Engineer: The surface this binder covers is a patch of strands and loops on a bacterial VOC family protein.

The target sequence is: MGDFELKGINHLALVSSDMARTVDFYEGVLGMPLIKTIELPMDTGQHFFFDCGNGDSLAFFWFADAPDAAPGIAAPANRPDTGESASAHGSMNHVAFNIDADRIEEYRERLLAAGVECSEVWNHDDSEWGLAPENHEGVFVRSVYFQDPDGILLEFAGWTRPLGQSGDVVHEPARAHPEPPVPTSPPAAPGT

The starting minibinder, 63 residues long, is: MKKYTKEELEEAIERAMKNMSPEEQERFLEFLGVFAKSYKDMDEERLNTALYEAVQAVMRFRV

In silico complex, binder last:
């Protein structure tokens, strides 16, 4: 039950619509070195790796014949029926890079100076609504959110305490079952 | 990241409160008031956008 000794996330593999633009952003703006390039067989695409610290990478495919982007895959998207932000099951809501929490205001200012729009600093805590406008002892992570050129949601995140403490693992996991409800007539509108 | 108007913020707050009890709605508005006080020196566009994003962040943790 603990037989796998994981060392972190070796890489995530995402899909770029424009690899040159992706390189300009990740290496040129974020300072993540491009450390590996691969051309896929039969001129079908590319697979590039950017250093994200600790020997780990964020990787991108580019496919010459990839489908267009779809809402809710790599960032929340507004639902047409409610206007609420949502992500699809099995999608990637966002990617968070680990940073020192004490430098998050500095990093936010550097993003702004580089022309990258970003959120305020969010202080995530265990309060009723999960956020505070200022840092405090109960905060467990401090975050700034922004987007890459494809609209992939990114985060700089700094842990302010270790997780796995008393009170952190207290909720039952949600289940996808029981059996689907018997439809009334007609099936309920999507999102109800 | 998009900028949001006061009208868009008000709509987001109303959507968020749709499934809350009256007591939860009161506490939610008080929570947003704490953010507004902390952000009182922001210009209107920045303030509206920050509050809009706070509402969206809360709804993601609730949904």
């Amino acid at each position: 039950m603990g037989d796998f000794e994981l060392k972190g996330i070796n890489h995530l593999a995402l899909v770029s619509s424009d690899m040159a633009r992706t390189v300009d952003f990740y290496e040129g703006v974020l300072g993540m070195p491009l450390i590996k390039t691969i051309e896929l067989p039969m001129d079908t695409g590319q697979h590039f790796f950017f250093d994200c610290g600790n020997g780990d990478s964020l990787a991108f495919f580019w496919f010459a014949d990839a489908p267009d982007a779809a809402p809710g895959i790599a960032a929340p998207a507004n639902r047409p029926d409610t206007g609420e932000s949502a992500s699809a099951h099995g999608s990637m809501n966002h990617v968070a890079f680990n940073i020192d929490a004490d430098r998050i205001e500095e990093y936010r200012e550097r993003l702004l100076a580089a022309g990258v729009e970003c959120s305020e600093v969010w202080n995530h805590d265990d309060s009723e609504w999960g956020l505070a406008p200022e840092n405090h002892e109960g905060v467990f992570v401090r975050s700034v959110y922004f987007q890459d050129p494809d609209g992939i949601l990114l985060e700089f995140a700094g842990w302010t305490r270790p997780l796995g403490q008393s009170g952190d693992v207290v909720h039952e996991p949600a289940r996808a079952h029981p059996e689907p409800p018997v439809p009334t007539s007609p099936p309920a509108a999507p999102g109800t | 990241m998009k900028k949001y108007t006061k009208e868009e913020l008000e709509e987001a707050i109303e959507r968020a409160m749709k499934n809350m009890s009256p007591e939860e709605q009161e506490r939610f508005l008080e929570f947003l008031g704490v953010f507004a006080k902390s952000y009182k020196d922001m210009d209107e566009e920045r303030l509206n956008t920050a509050l809009y994003e706070a509402v969206q962040a809360v709804m993601r943790f609730r949904v």

Analyst: All structures and outcomes here are computed, with no measured affinity behind them. Each step is compared with the reference, the best design so far. Substitutions are always in the binder, and every residue we name with a number above 63 is the target's.

Engineer: Is a variant with F31L in helix 2 and A50H in helix 3 likely to gain or lose affinity?

Analyst: It is predicted to lose affinity. F31 lies against the target's W129 and L131, while leucine reaches only W129. H50 adds a hydrogen bond to E120, but the binder shifts, and Y39 and M42 lose their contacts. Neither substitution can be blamed alone.

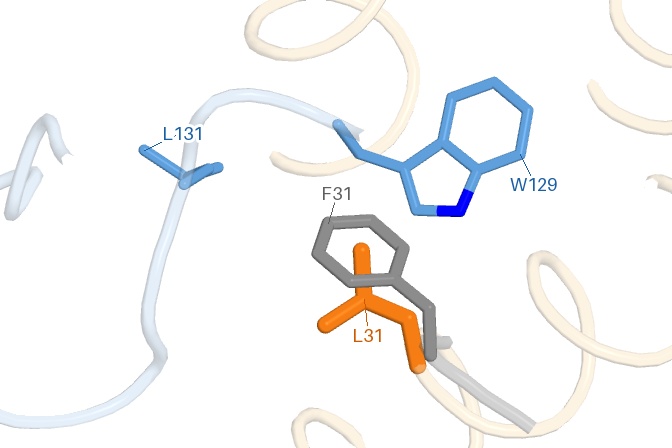
F31L beside target W129 and L131, with the old side chain gray, the new one orange and target residues blue. In every panel, a dashed line is a polar contact in that particular model; only those that persist from model to model count as bonds in the text.

Engineer: Do M42Q and V58L together hurt or help binding?

Analyst: They hurt badly in the prediction. In the reference, loop residue M42 rests on the target's E120, and V58 in helix 3 meets W129. The variant cannot be placed reliably on the target, so there are no new contacts to explain the loss.

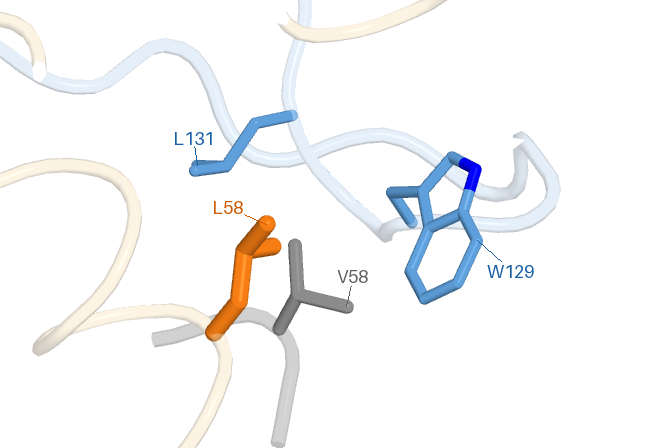
V58L with target W129 and L131.

Engineer: Is M42G worth synthesizing if I want tighter binding?

Analyst: No, it is expected to bind worse. Glycine gives up the contact with target E120, and the binder's S38 and Y39 come away from P133. The methionine may help seat the neighboring end of helix 2.

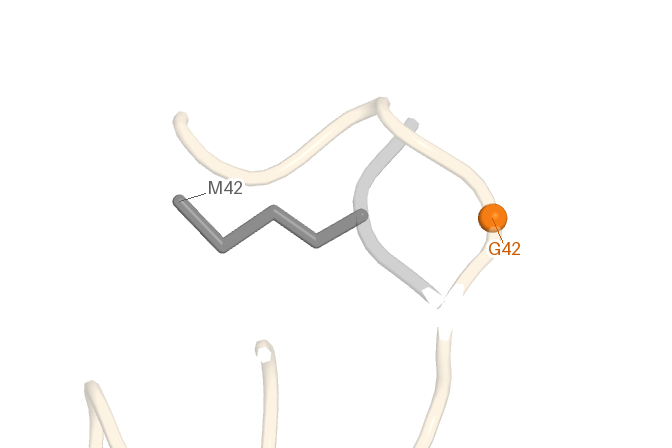
M42G, with the old binder laid onto the new pose and no target residue near enough to draw.

Engineer: What happens to predicted affinity with V34Y and M42L?

Analyst: It falls. Tyrosine in helix 2 keeps valine's contact with target P133, but leucine does not hold on to E120. That fits a need for methionine's long, flexible side chain at 42, though the tyrosine could also carry a cost.

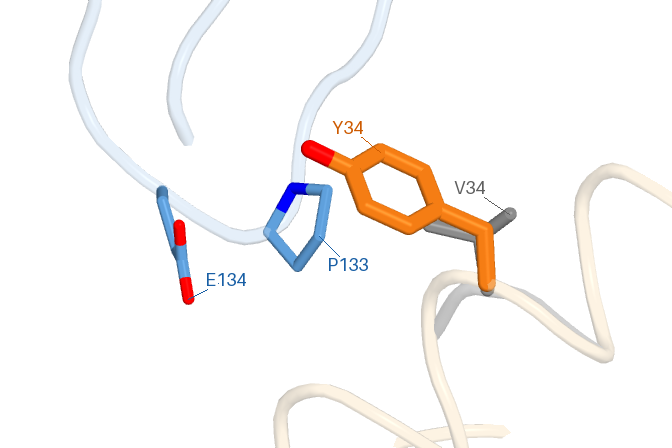
V34Y with target P133 and E134.

Engineer: Would F35S with A57M gain or lose affinity?

Analyst: A loss is predicted. From helix 2, F35 spans the target's W122, L131, A132 and P133, whereas serine only grazes P133. In helix 3, M57 reaches W122, L131 and Y145, where alanine hardly met L131. That added packing apparently cannot make up for the missing ring.

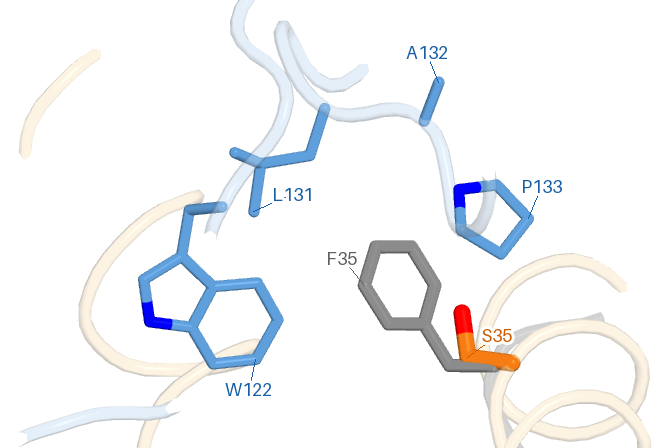
F35S with target W122, L131, A132 and P133.

Engineer: Does E24K help or hurt?

Analyst: Neither, as modelled. Lysine in helix 2 settles against target W129, which glutamate only brushed, and the binder's tail picks up contacts with H124, V141 and L153. These bring no clear benefit, so the starting design remains the reference.

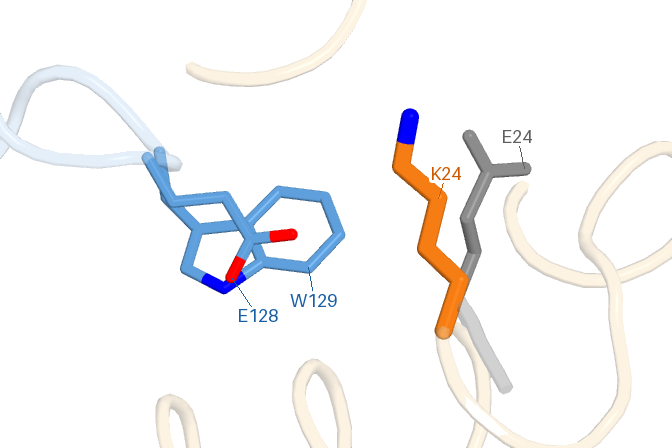
E24K with target E128 and W129.

Engineer: Is E24K combined with A57I worth making?

Analyst: Yes, it is predicted to bind more tightly, and it becomes the reference. K24 again meets W129, while I57 sits against the target's W122 and L131. The binder's R60 and V63 also gain hydrogen bonds to S85 and H94. Since E24K alone is neutral, the isoleucine appears to make the difference, probably by filling hydrophobic space that alanine leaves open.

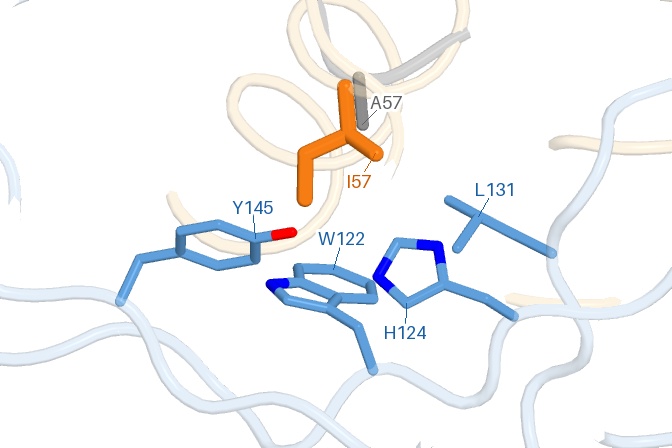
A57I with target W122, H124, L131 and Y145.

Engineer: How does predicted affinity respond to A50L and R62A?

Analyst: It drops. L50 keeps the contact with target E120 and adds W122. In the tail, A62 makes a backbone hydrogen bond to H124, where arginine only skimmed H124 and Y145. Although the binder's V63 leaves V141, the contacts mostly look like gains and do not explain this step.

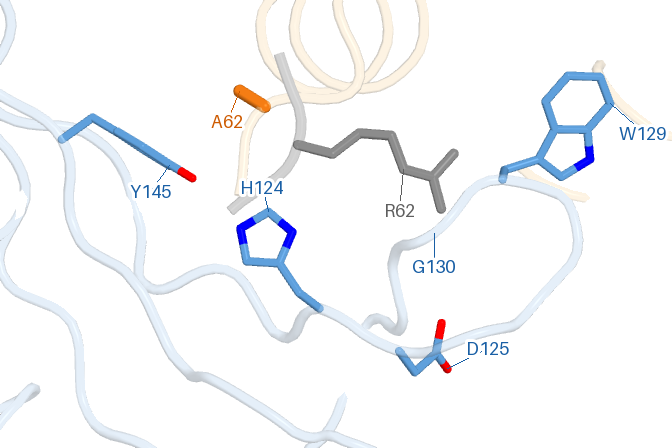
R62A with target H124, D125, W129, G130 and Y145.

Engineer: Should I expect a gain or a loss from Q56R with F61Y?

Analyst: Likely neither; computed affinity holds. Q56 in helix 3 lightly touches the target's N78 and S85, and arginine finds no lasting partner. In the tail, F61 lies against Y145 and L153, while tyrosine just brushes Y145. Those contacts seem dispensable, and the reference stays.

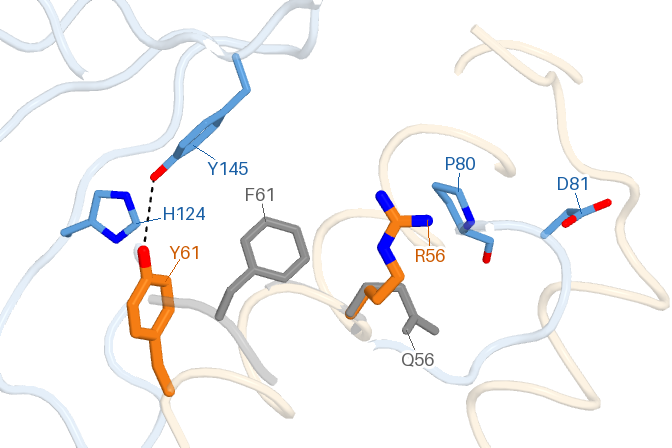
F61Y and Q56R with target P80, D81, H124 and Y145, the old binder laid onto the new pose.

Engineer: Do K18L and F28S help binding or hurt it?

Analyst: They are predicted to hurt it severely. Position 18 in helix 1 has no stable target contact with either side chain. F28 in helix 2 presses against target W129, which serine scarcely reaches, and the binder's M20 and R27 lose their packing on W129 and E128. The lost ring is the likelier cause, though this step does not isolate it.

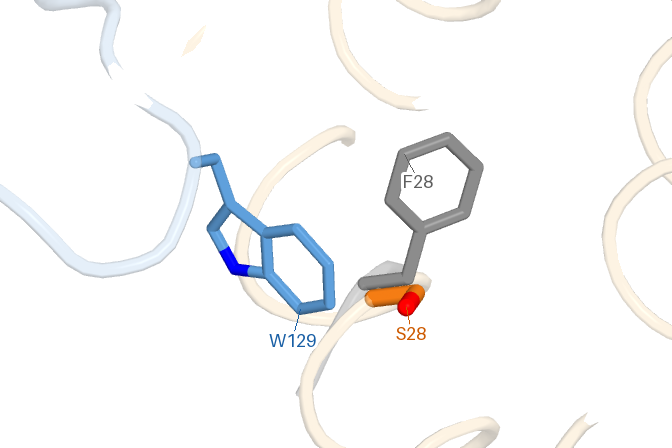
F28S with target W129.

Engineer: Would S38K be worth synthesizing for tighter binding?

Analyst: Yes, the prediction favors it, and it joins the reference. Serine in helix 2 simply rests on target P133. Lysine keeps that contact, hydrogen bonds to the P133 backbone and forms a salt bridge with E134. Its length and positive charge seem well matched to this acidic spot on the loop.

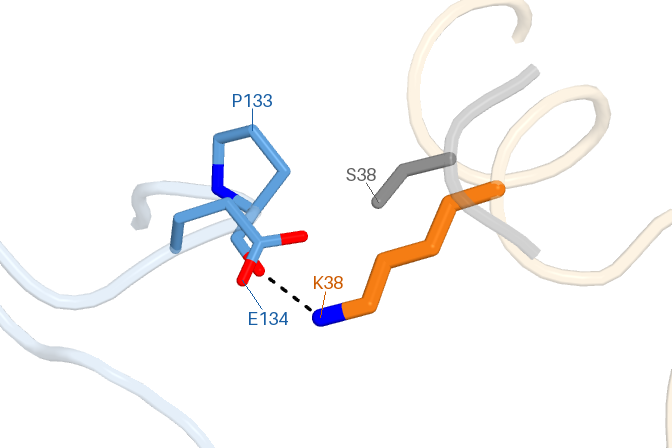
S38K with target P133 and E134.

Engineer: Describe the change in predicted affinity with Q56T and F61R.

Analyst: It rises, and both substitutions are carried forward. T56 drops glutamine's faint contact with target S85. F61 has no steady partner in the reference going into this step, and arginine only grazes D125 and G130. Attraction to the acidic D125 is plausible, but such light contacts do not really explain the gain.

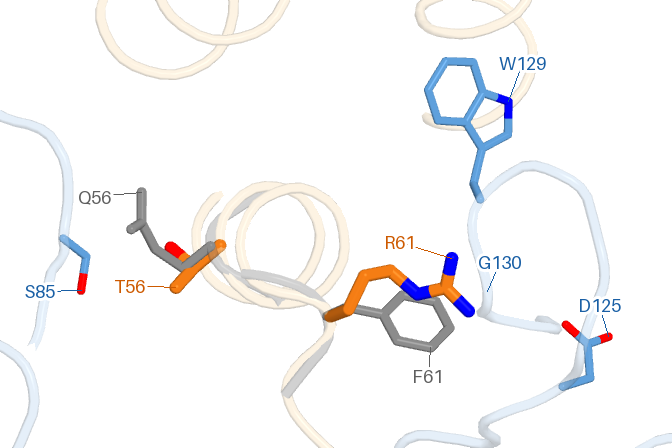
F61R and Q56T with target S85, D125, W129 and G130.

Engineer: Is V34A with A54V likely to gain or lose affinity?

Analyst: It is expected to lose affinity. A34 retains little of valine's contact with target P133. In helix 3, V54 adds L131 to alanine's contact with W122, but the binder's F35 loses W122 and E53 loses S119. Crowding at 54, thinner packing at 34, or both could be responsible.

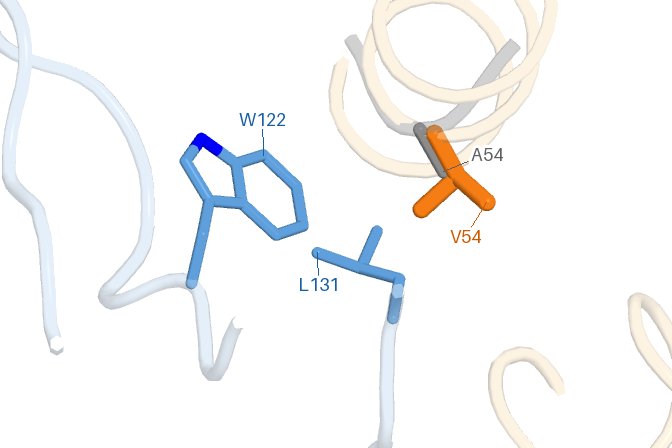
A54V with target W122 and L131.

Engineer: Does pairing V58G with R61N hurt or help?

Analyst: It hurts predicted binding greatly. V58 lies against target W129, whereas glycine only skims H124 and L131. N61 trades faint contacts with D125 and G130 for one with N93. Glycine removes a hydrophobic side chain and may loosen helix 3, but its effect cannot be separated from the loss of arginine.

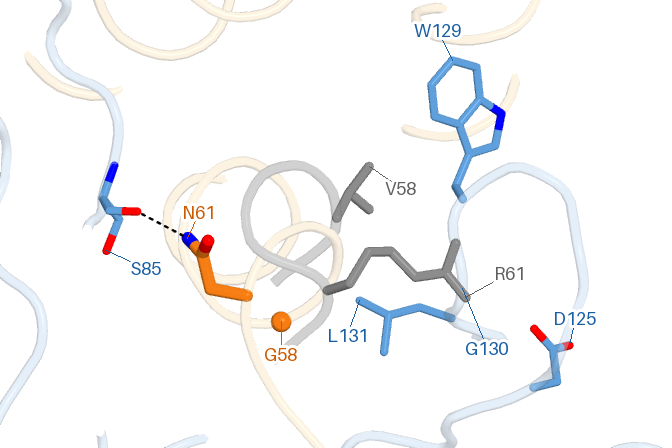
R61N and V58G with target S85, D125, W129, G130 and L131.

Engineer: Is a variant with R61H and R62Q worth making?

Analyst: Probably not; modelled binding looks unchanged. H61 lacks even arginine's light contacts. Q62 keeps the backbone hydrogen bond to target H124 and the contact with Y145, losing L153. Neither arginine seems essential, which argues against charge at 61 as the explanation for the earlier gain.

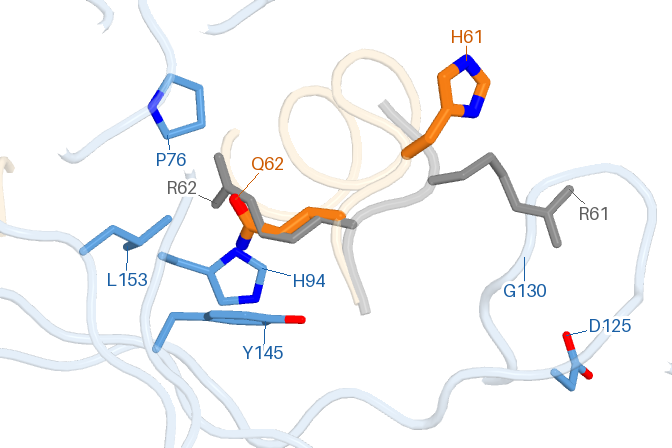
R62Q and R61H with target P76, H94, D125, G130, Y145 and L153.

Engineer: What does F35M do to predicted affinity?

Analyst: It lowers it. Methionine still reaches the target's W122, A132 and P133 but misses L131, and the binder's K38 loses its salt bridge with E134. Together with the serine variant, this suggests that the site prefers a broad aromatic ring, even over another hydrophobic side chain.

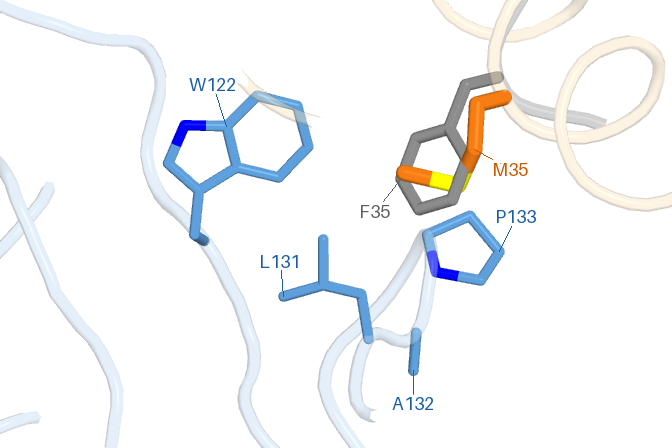
F35M with target W122, L131, A132 and P133.

Engineer: Would R15L gain or lose affinity?

Analyst: Likely neither; predicted affinity holds. R15 in helix 1 leans on target G83, and leucine makes only glancing contact there. That interaction appears to contribute little, and the reference keeps arginine.

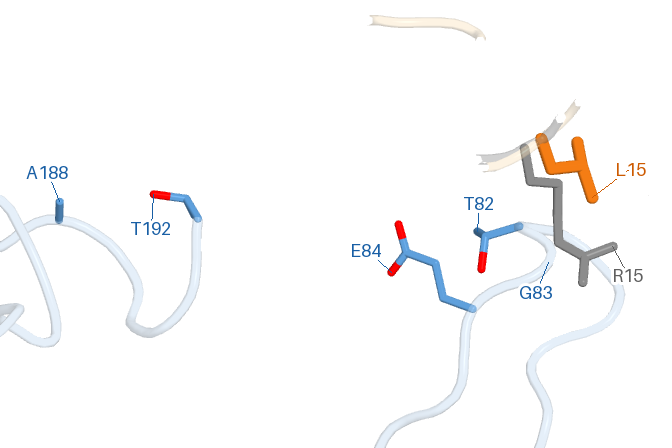
R15L with target T82, G83, E84, A188 and T192.

Engineer: Does M1W help or hurt binding?

Analyst: Neither, by the prediction, so methionine stays. At the binder's N-terminus, M1 touches the target's E117, C118, F146 and Q147. Tryptophan adds S119, Y145 and L153, and the backbone hydrogen bond moves from E117 to Q147. The contacts do not show why the wider footprint brings no benefit.

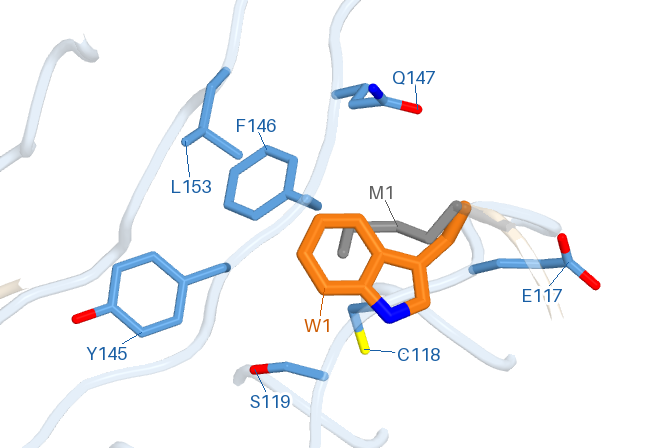
M1W with target E117, C118, S119, Y145, F146, Q147 and L153.

Engineer: Which design ranks best overall?

Analyst: The one carrying E24K, S38K, Q56T, A57I and F61R. It ranks far above the start, and its interface is predicted with confidence.

Its sequence is: MKKYTKEELEEAIERAMKNMSPEKQERFLEFLGVFAKKYKDMDEERLNTALYEAVTIVMRRRV

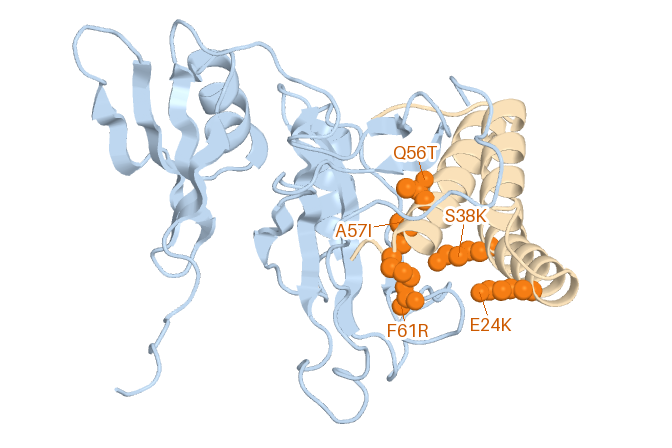
The whole final complex, with the target pale blue, the binder pale orange and side chains that differ from the start as orange spheres.

Engineer: So what does this target want from a binder?

Analyst: The predictions favor a hydrophobic face on helices 2 and 3 covering the target's W122, W129, L131 and P133. That means aromatic rings at binder positions 28, 31 and 35, isoleucine at 57, and valines at 34 and 58. The evidence is most direct for F35 and I57, since the others change only in pairs. Around that core, they favor lysine at 38 to reach E134 and the P133 backbone, and methionine at 42 against E120.

They disfavor shrinking the core side chains or replacing M42. Variants with larger residues at 50 or 54 also fare worse, though always alongside another substitution. Binder positions 1, 15, 24, 56 and 61 accept some variety, and extra contacts at those edges do not by themselves mean tighter predicted binding.